The target was a nucleotide pyrophosphohydrolase from Cyanophyceae.

Target sequence: MTAIGIKPSTFLPQGLRLERTHNLTLFKFTDELGERMQTLLDKKKDDQLTPDETLELEAIGELDDIFSYINAVMMAALPATTLEQTTNAQQT

Starting binder, a nanobody (VHH) numbered sequentially along its chain: QLQLVESGGGLVQAGGSLRLSCTASGSTKHMGWFRQGPGKEREFVAVITPDGGTKYYVDSVKGRFTISRDNAKNTLYLQMNSLKSEDTAVYYCAATVGFAGVWDNWGKGTRVTVSS

The predicted pose of the binder on its target:
Amino acid sequence: MTAIGIKPSTFLPQGLRLERTHNLTLFKFTDELGERMQTLLDKKKDDQLTPDETLELEAIGELDDIFSYINAVMMAALPATTLEQTTNAQQT
Amino acid sequence: QLQLVESGGGLVQAGGSLRLSCTASGSTKHMGWFRQGPGKEREFVAVITPDGGTKYYVDSVKGRFTISRDNAKNTLYLQMNSLKSEDTAVYYCAATVGFAGVWDNWGKGTRVTVSS
Repeated sequence: MTAIGIKPSTFLPQGLRLERTHNLTLFKFTDELGERMQTLLDKKKDDQLTPDETLELEAIGELDDIFSYINAVMMAALPATTLEQTTNAQQT
Repeated sequence: QLQLVESGGGLVQAGGSLRLSCTASGSTKHMGWFRQGPGKEREFVAVITPDGGTKYYVDSVKGRFTISRDNAKNTLYLQMNSLKSEDTAVYYCAATVGFAGVWDNWGKGTRVTVSS
């Protein structure tokens, strides 16, 4: 068991799911990664994390932060409304 | 369904300060403030991680606004200092409840007007 040096990017090939809804693309965890993170959080609550699991949880948590930030930016931007945005800017 | 209620908006002169609050009816993960100025798109203002340890800001508010949270009270705060007329907007509290989730939980907003 060797989780030393786990980078958040390690989880992208199997942990990233893109959800396209209307004109937005959102970054989500796969069900498998979400379940793994929940398992590690439950262990942390019980003070049962191994040192490797602590590093793993930190890496997954950083990815969660990154996806939530990207999604916040995506929810603020309206890429399918480029014409409306141009028109609204001229009205001000 | 999670309820988010903002308060603390109002009229303030440029250079002044306001503190916004947002109380959630239950547990949340990431929380954030967004705003929509007159005739503008909604924009991201600030986001805070679930434990409050990491905070992100849009560049235009860095150094003037501070996001914080009190998880015991399920309350999010935005301290806004050195307000400018371009900060005039309806400010919305938002939250996620799942991992890397969609920002599906929004308050009704509180209006901030900065007069010159």

All structures and changes in binding described here were predicted by computation, and none was confirmed by measurement.

The first mutant carried V47I and was compared with the starting design, which served as the reference, meaning the best design so far. Binder V47 only grazed A72 on a target helix. The mutation appeared inconsequential for predicted binding. Isoleucine, longer by a carbon, rested against target Y69 and A72, but this added contact apparently offered little, and valine was kept.

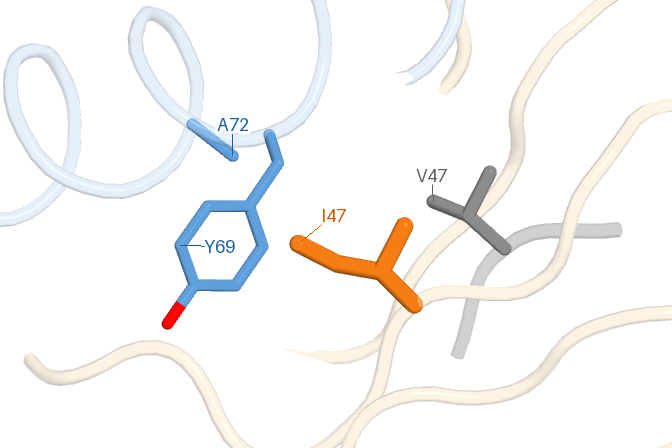
V47I beside target Y69 and A72, with the old side chain in gray, the new one in orange and target residues in blue. Dashes in these pictures mark polar contacts in a single prediction; the text counts only contacts that most of the models share.

A100V enlarged a binder alanine that lay against the target's strand residues K28 and F29 and helical F67, with its backbone hydrogen-bonded to target D64. Predicted engagement was comparable to that of the reference. Valine kept these contacts and reached target F27, while binder H30 lost its hydrogen bond to target S68. Gain and loss may have cancelled, and alanine stayed.

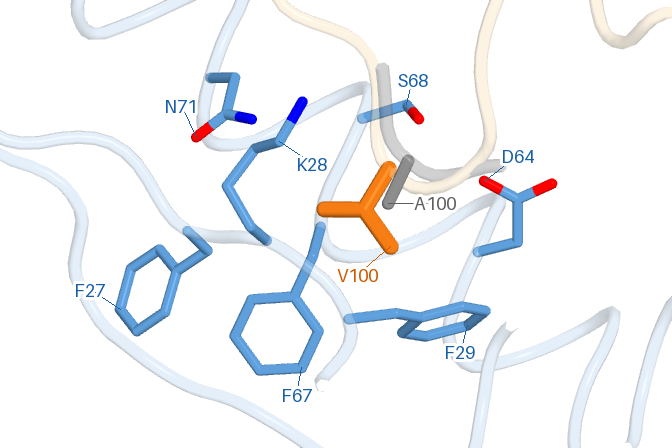
A100V among target F27, K28, F29, D64 and F67.

H30G removed a binder side chain that touched D64, D65 and S68 on a target helix and hydrogen-bonded to D65 and S68. The mutant was expected to bind more weakly than the reference. It could not be placed reliably on the target, so its contacts were unknown. Glycine cannot supply histidine's side-chain hydrogen bonds, however, and it may also have loosened the loop.

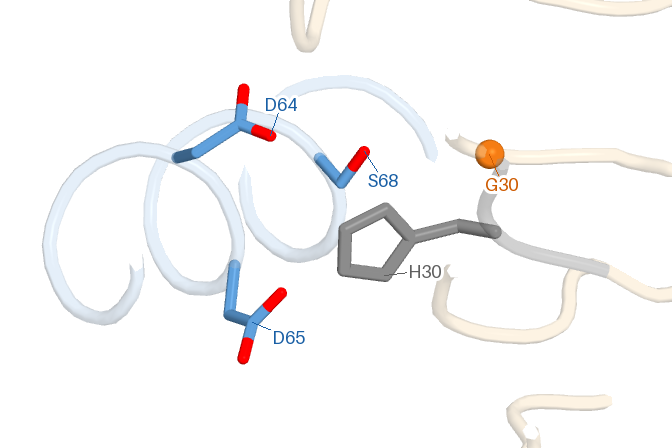
H30G opposite target D64, D65 and S68.

F99A shortened a binder phenylalanine whose ring lay between target F29, on a strand, and the helical residues G34, M37, Q38 and L41. By prediction, this mutant probably bound worse. No dependable model of the complex emerged. A methyl group would presumably leave much of this largely hydrophobic patch uncovered, and F99 remained in the reference.

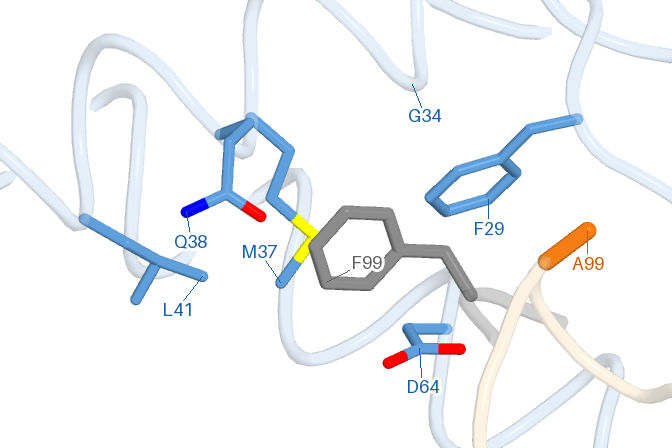
F99A laid onto the reference pose, with target F29, G34, M37, Q38 and L41.

W103Y exchanged one aromatic residue for another. Binder W103 leaned on the target's helical N71, A72 and M75 and gave a hydrogen bond to the backbone of S68. With the mutation present, computed binding appeared unaffected. Tyrosine retained only the contact with A72, so the contacts did not explain the tie. Tryptophan was carried forward.

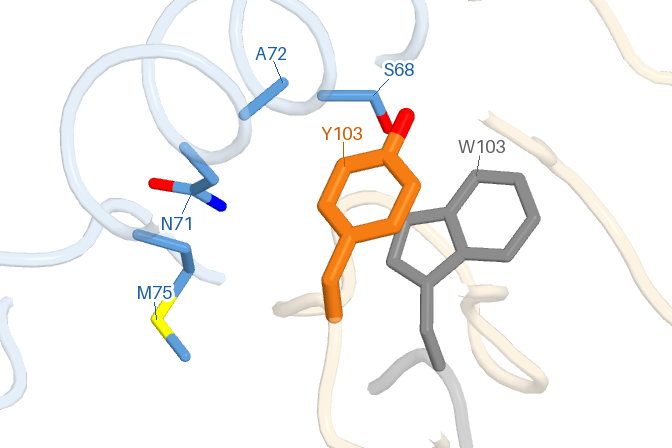
W103Y next to target S68, N71, A72 and M75.

H30R put a long, positively charged side chain in place of the binder histidine that touched target D64 and hydrogen-bonded to D65 and S68. The mutation appeared detrimental to predicted binding, and the bound arrangement was uncertain. Arginine might seem a natural partner for aspartates, but it probably could not reproduce the close hydrogen-bond geometry of the compact imidazole ring.

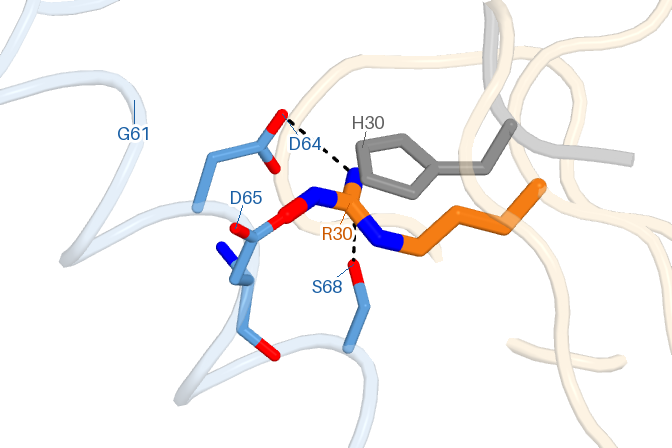
H30R near target G61, D64, D65 and S68.

In W103R, arginine replaced the binder indole that covered target N71, A72 and M75 and bonded to the S68 backbone. Predicted engagement was greatly reduced relative to the reference. No trustworthy placement was obtained. Arginine can donate hydrogen bonds, but a flexible, charged chain was probably a poor substitute for a broad ring over alanine and methionine.

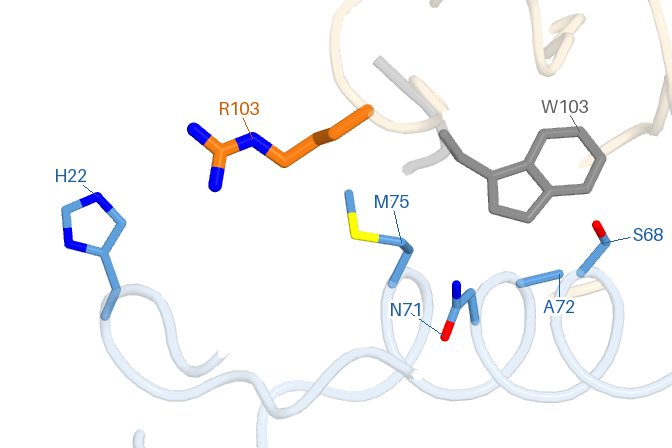
W103R superimposed on the reference pose, with target S68, N71, A72 and M75.

Y56A removed the ring of a binder tyrosine that rested against Y69 on a target helix. Weaker binding than the reference was predicted. The mutant's position on the target was left unresolved, but the result suggested that contact between the two tyrosines helped to hold the complex together. The reference kept Y56.

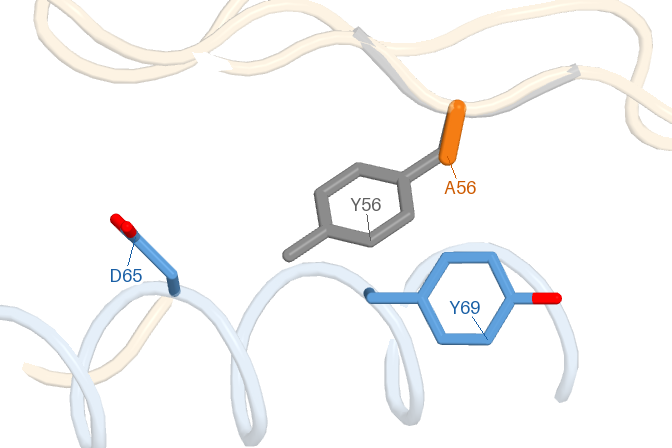
Y56A laid onto the reference pose, with target D65 and Y69.

W103V placed a small, branched residue where the binder tryptophan had stretched from the backbone of target S68 across N71, A72 and M75. This mutant probably bound far worse, according to the calculation. Its contacts could not be assigned with confidence. Valine is hydrophobic but has neither the reach of an indole nor a side-chain hydrogen-bond donor, so nonpolar character alone seemed insufficient.

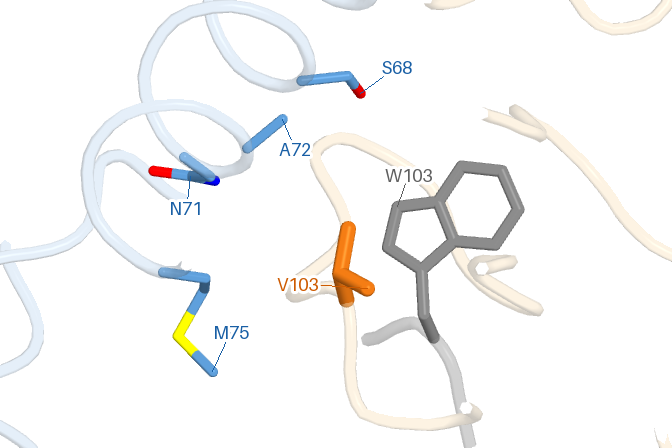
W103V facing target S68, N71, A72 and M75.

T49S took a methyl group from a binder threonine that sat against target D65. In its presence, predicted binding appeared enhanced. Serine itself hardly reached D65, but binder T54 now touched that aspartate and hydrogen-bonded to it, and binder W106 met target L83. The smaller residue may have let its neighbours settle more favorably against the target. This mutant became the reference.

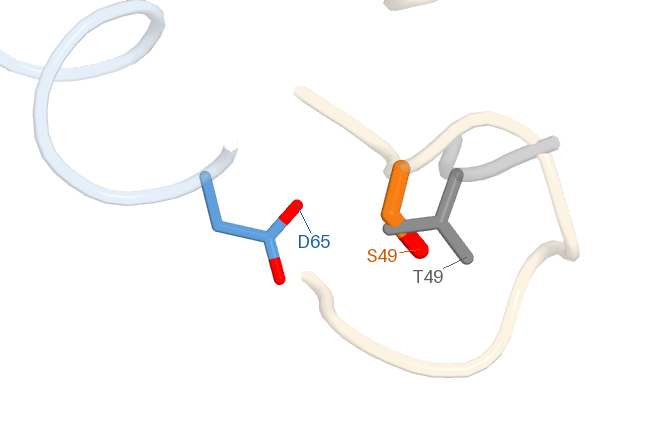
T49S beside target D65.

V102G, made on top of T49S, removed a binder side chain that in this reference lay against L26 on a target strand. The mutation appeared beneficial to modelled binding. Glycine only brushed target L26, K28 and M75, while binder R42 gained a hydrogen bond to the backbone of L78 in a target loop. Less bulk or greater backbone freedom may have eased the fit of the binder loop. The reference now carried T49S and V102G.

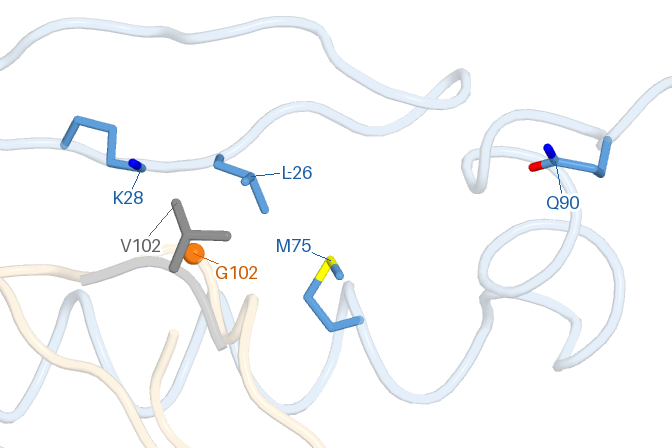
V102G with target L26, K28 and M75.

F99Y added a hydroxyl to the binder ring that now contacted target F29, G34, M37, Q38, L41 and D64. Computed engagement fell below that of the reference. Tyrosine formed a hydrogen bond to Q38 but lost contact with G34, and binder H30 and Y56 picked up contacts with target D65. The hydroxyl may have shifted the ring from a snug, mostly nonpolar seat, at a cost that the new bond did not repay.

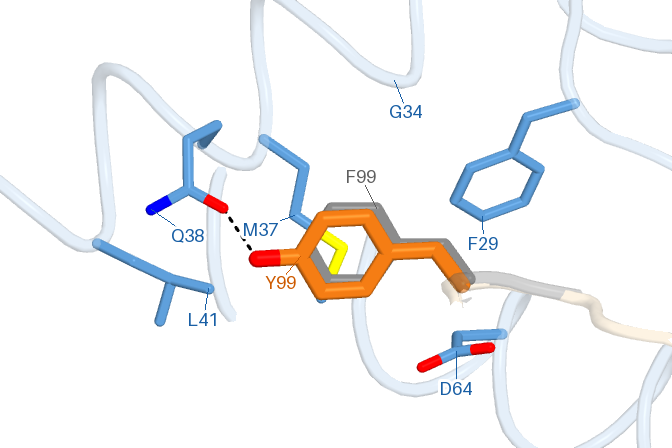
F99Y among target F29, G34, M37, Q38, L41 and D64.

H30K substituted lysine for the binder histidine, which at this stage rested on target D64 and S68 and hydrogen-bonded to D65 and S68. The mutant was expected to bind far more weakly than the reference. Lysine formed salt bridges with D64 and D65, but the hydrogen bond to S68 disappeared and binder T54 lost its hold on D65. Binder R42 also traded its bond to target L78 for contact with A80. As with arginine, complementary charge seemed unable to replace the polar network around histidine.

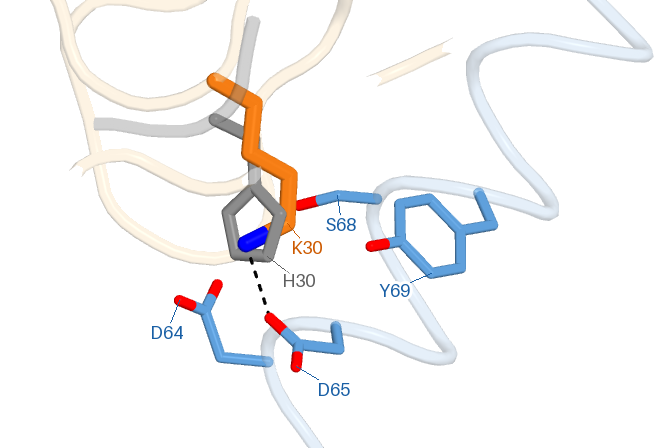
H30K opposite target D64, D65, S68 and Y69.

W103L introduced leucine in place of the binder tryptophan, still bonded to the target S68 backbone and lying over N71, A72 and M75. The prediction was that it probably bound much worse. Leucine touched only A72 and made no hydrogen bond. Together with the valine result, this suggested that aliphatic side chains could not stand in for a flat aromatic surface along this helix.

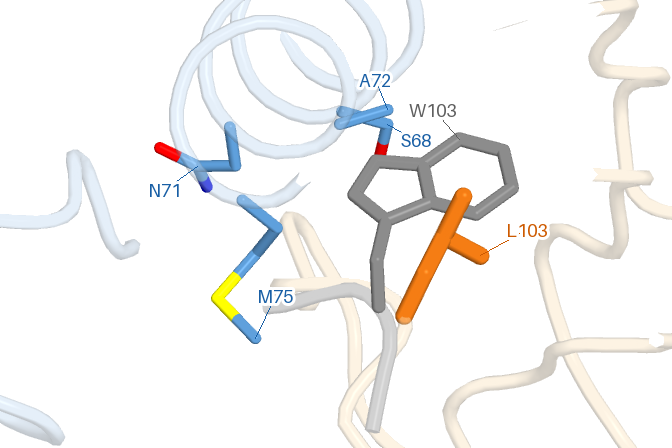
W103L next to target S68, N71, A72 and M75.

W103Y was then made in the reference containing T49S and V102G, where the tryptophan had those same target partners. With tyrosine in this background, predicted binding appeared diminished. The new residue hydrogen-bonded to the S68 backbone and touched S68, N71 and A72, but missed M75. That contact had also been absent in the earlier tie, so its loss alone did not explain the result. Tolerance for tyrosine seemed to depend on the rest of the binder, and W103 stayed.

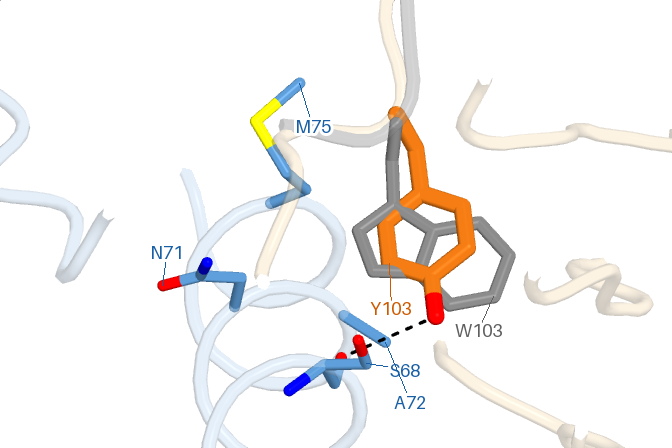
W103Y alongside target S68, N71, A72 and M75.

K29R kept the positive charge of a binder lysine that made only glancing contact with target Q38. The mutation appeared favorable for predicted binding. Arginine formed a salt bridge with the target's helical D64, and binder W103 gained contact with target S68. The longer side chain and its broad guanidinium group probably reached an acid that lysine had not, while leaving binder H30 in place. K29R joined T49S and V102G in the reference.

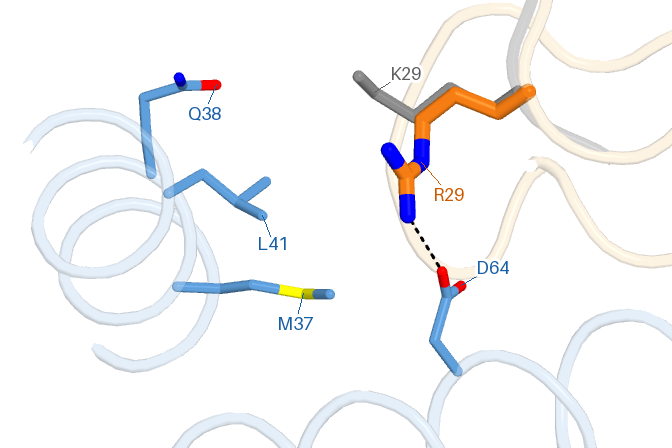
K29R near target M37, Q38, L41 and D64.

G101Y added a large ring to a binder glycine whose backbone hydrogen-bonded to target N71. Modelled engagement was reduced relative to the reference. The backbone bond survived, but tyrosine gained no contacts, and binder W103 no longer pressed against target S68. The added bulk or the loss of glycine's flexibility may have disturbed the loop, and the mutation was not retained.

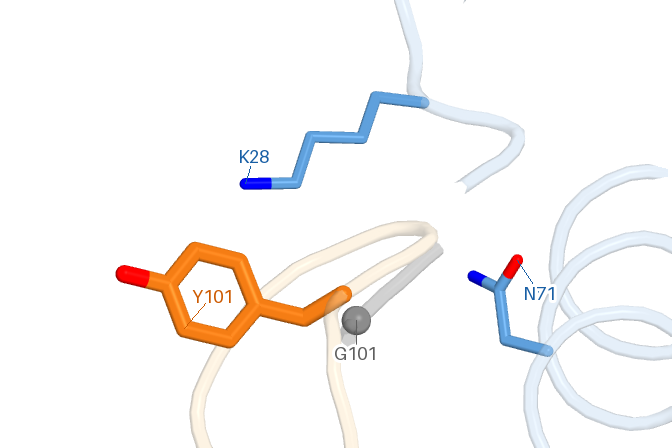
G101Y beside target K28 and N71.

F99A was repeated in the updated reference, where the binder phenylalanine contacted target F29, G34, M37, Q38 and L41. Far weaker binding was predicted. Alanine kept only the contact with F29, and neighbouring binder A100 lost a backbone hydrogen bond to target N71. The ring therefore seemed both to cover the hydrophobic patch and to steady the loop around it.

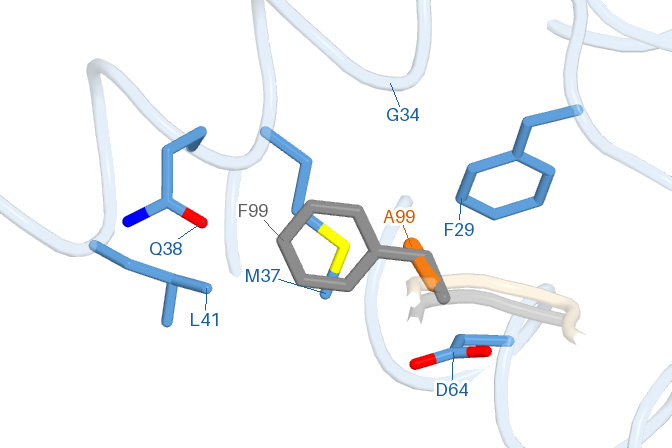
F99A among target F29, G34, M37, Q38 and L41.

The highest-ranked design of the series combined K29R, T49S and V102G. Its predicted binding was far better than that of the starting design, and its interface was modelled with confidence.

Final sequence: QLQLVESGGGLVQAGGSLRLSCTASGSTRHMGWFRQGPGKEREFVAVISPDGGTKYYVDSVKGRFTISRDNAKNTLYLQMNSLKSEDTAVYYCAATVGFAGGWDNWGKGTRVTVSS

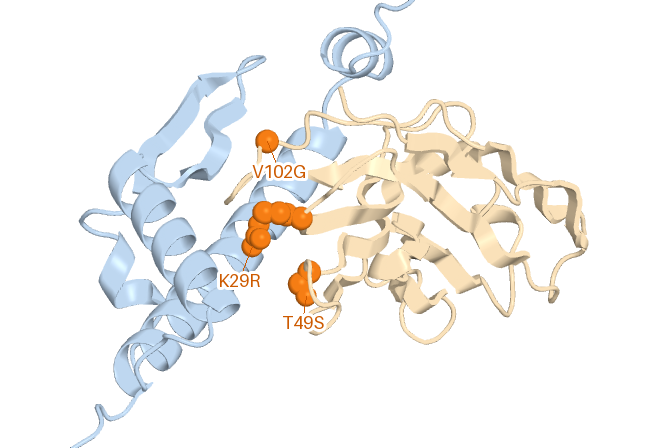
The whole final complex, with the target in pale blue, the binder in pale orange and side chains that differ from the start as orange spheres.

Taken together, the predictions favored a binder anchored by aromatic residues. Phenylalanine at binder position 99 suited the patch around target F29, M37 and L41, where both alanine and tyrosine did worse. Tryptophan at 103 suited the target helix from S68 to M75. Tyrosine matched it only in the starting background, and valine, leucine and arginine were strongly disfavored. The ring of binder Y56 against target Y69 was also worth keeping. Binder F34 and F44 lay along the same helix, although no mutation tested them.

At the acidic target residues D64 and D65, the predictions favored precise placement over added charge. Histidine was preferred at binder position 30, where glycine, arginine and especially lysine were choices to avoid, whereas arginine at 29 supplied a salt bridge without sacrificing the histidine's hydrogen bonds.

Around these anchors, the predictions favored small binder residues: serine at 49, which accompanied a hydrogen bond from binder T54 to target D65, and glycine at 101 and 102, in the loop whose backbone bonded to target D64 and N71. Slightly larger side chains at binder positions 47 and 100 brought no predicted gain, and a bulky ring at 101 was best avoided.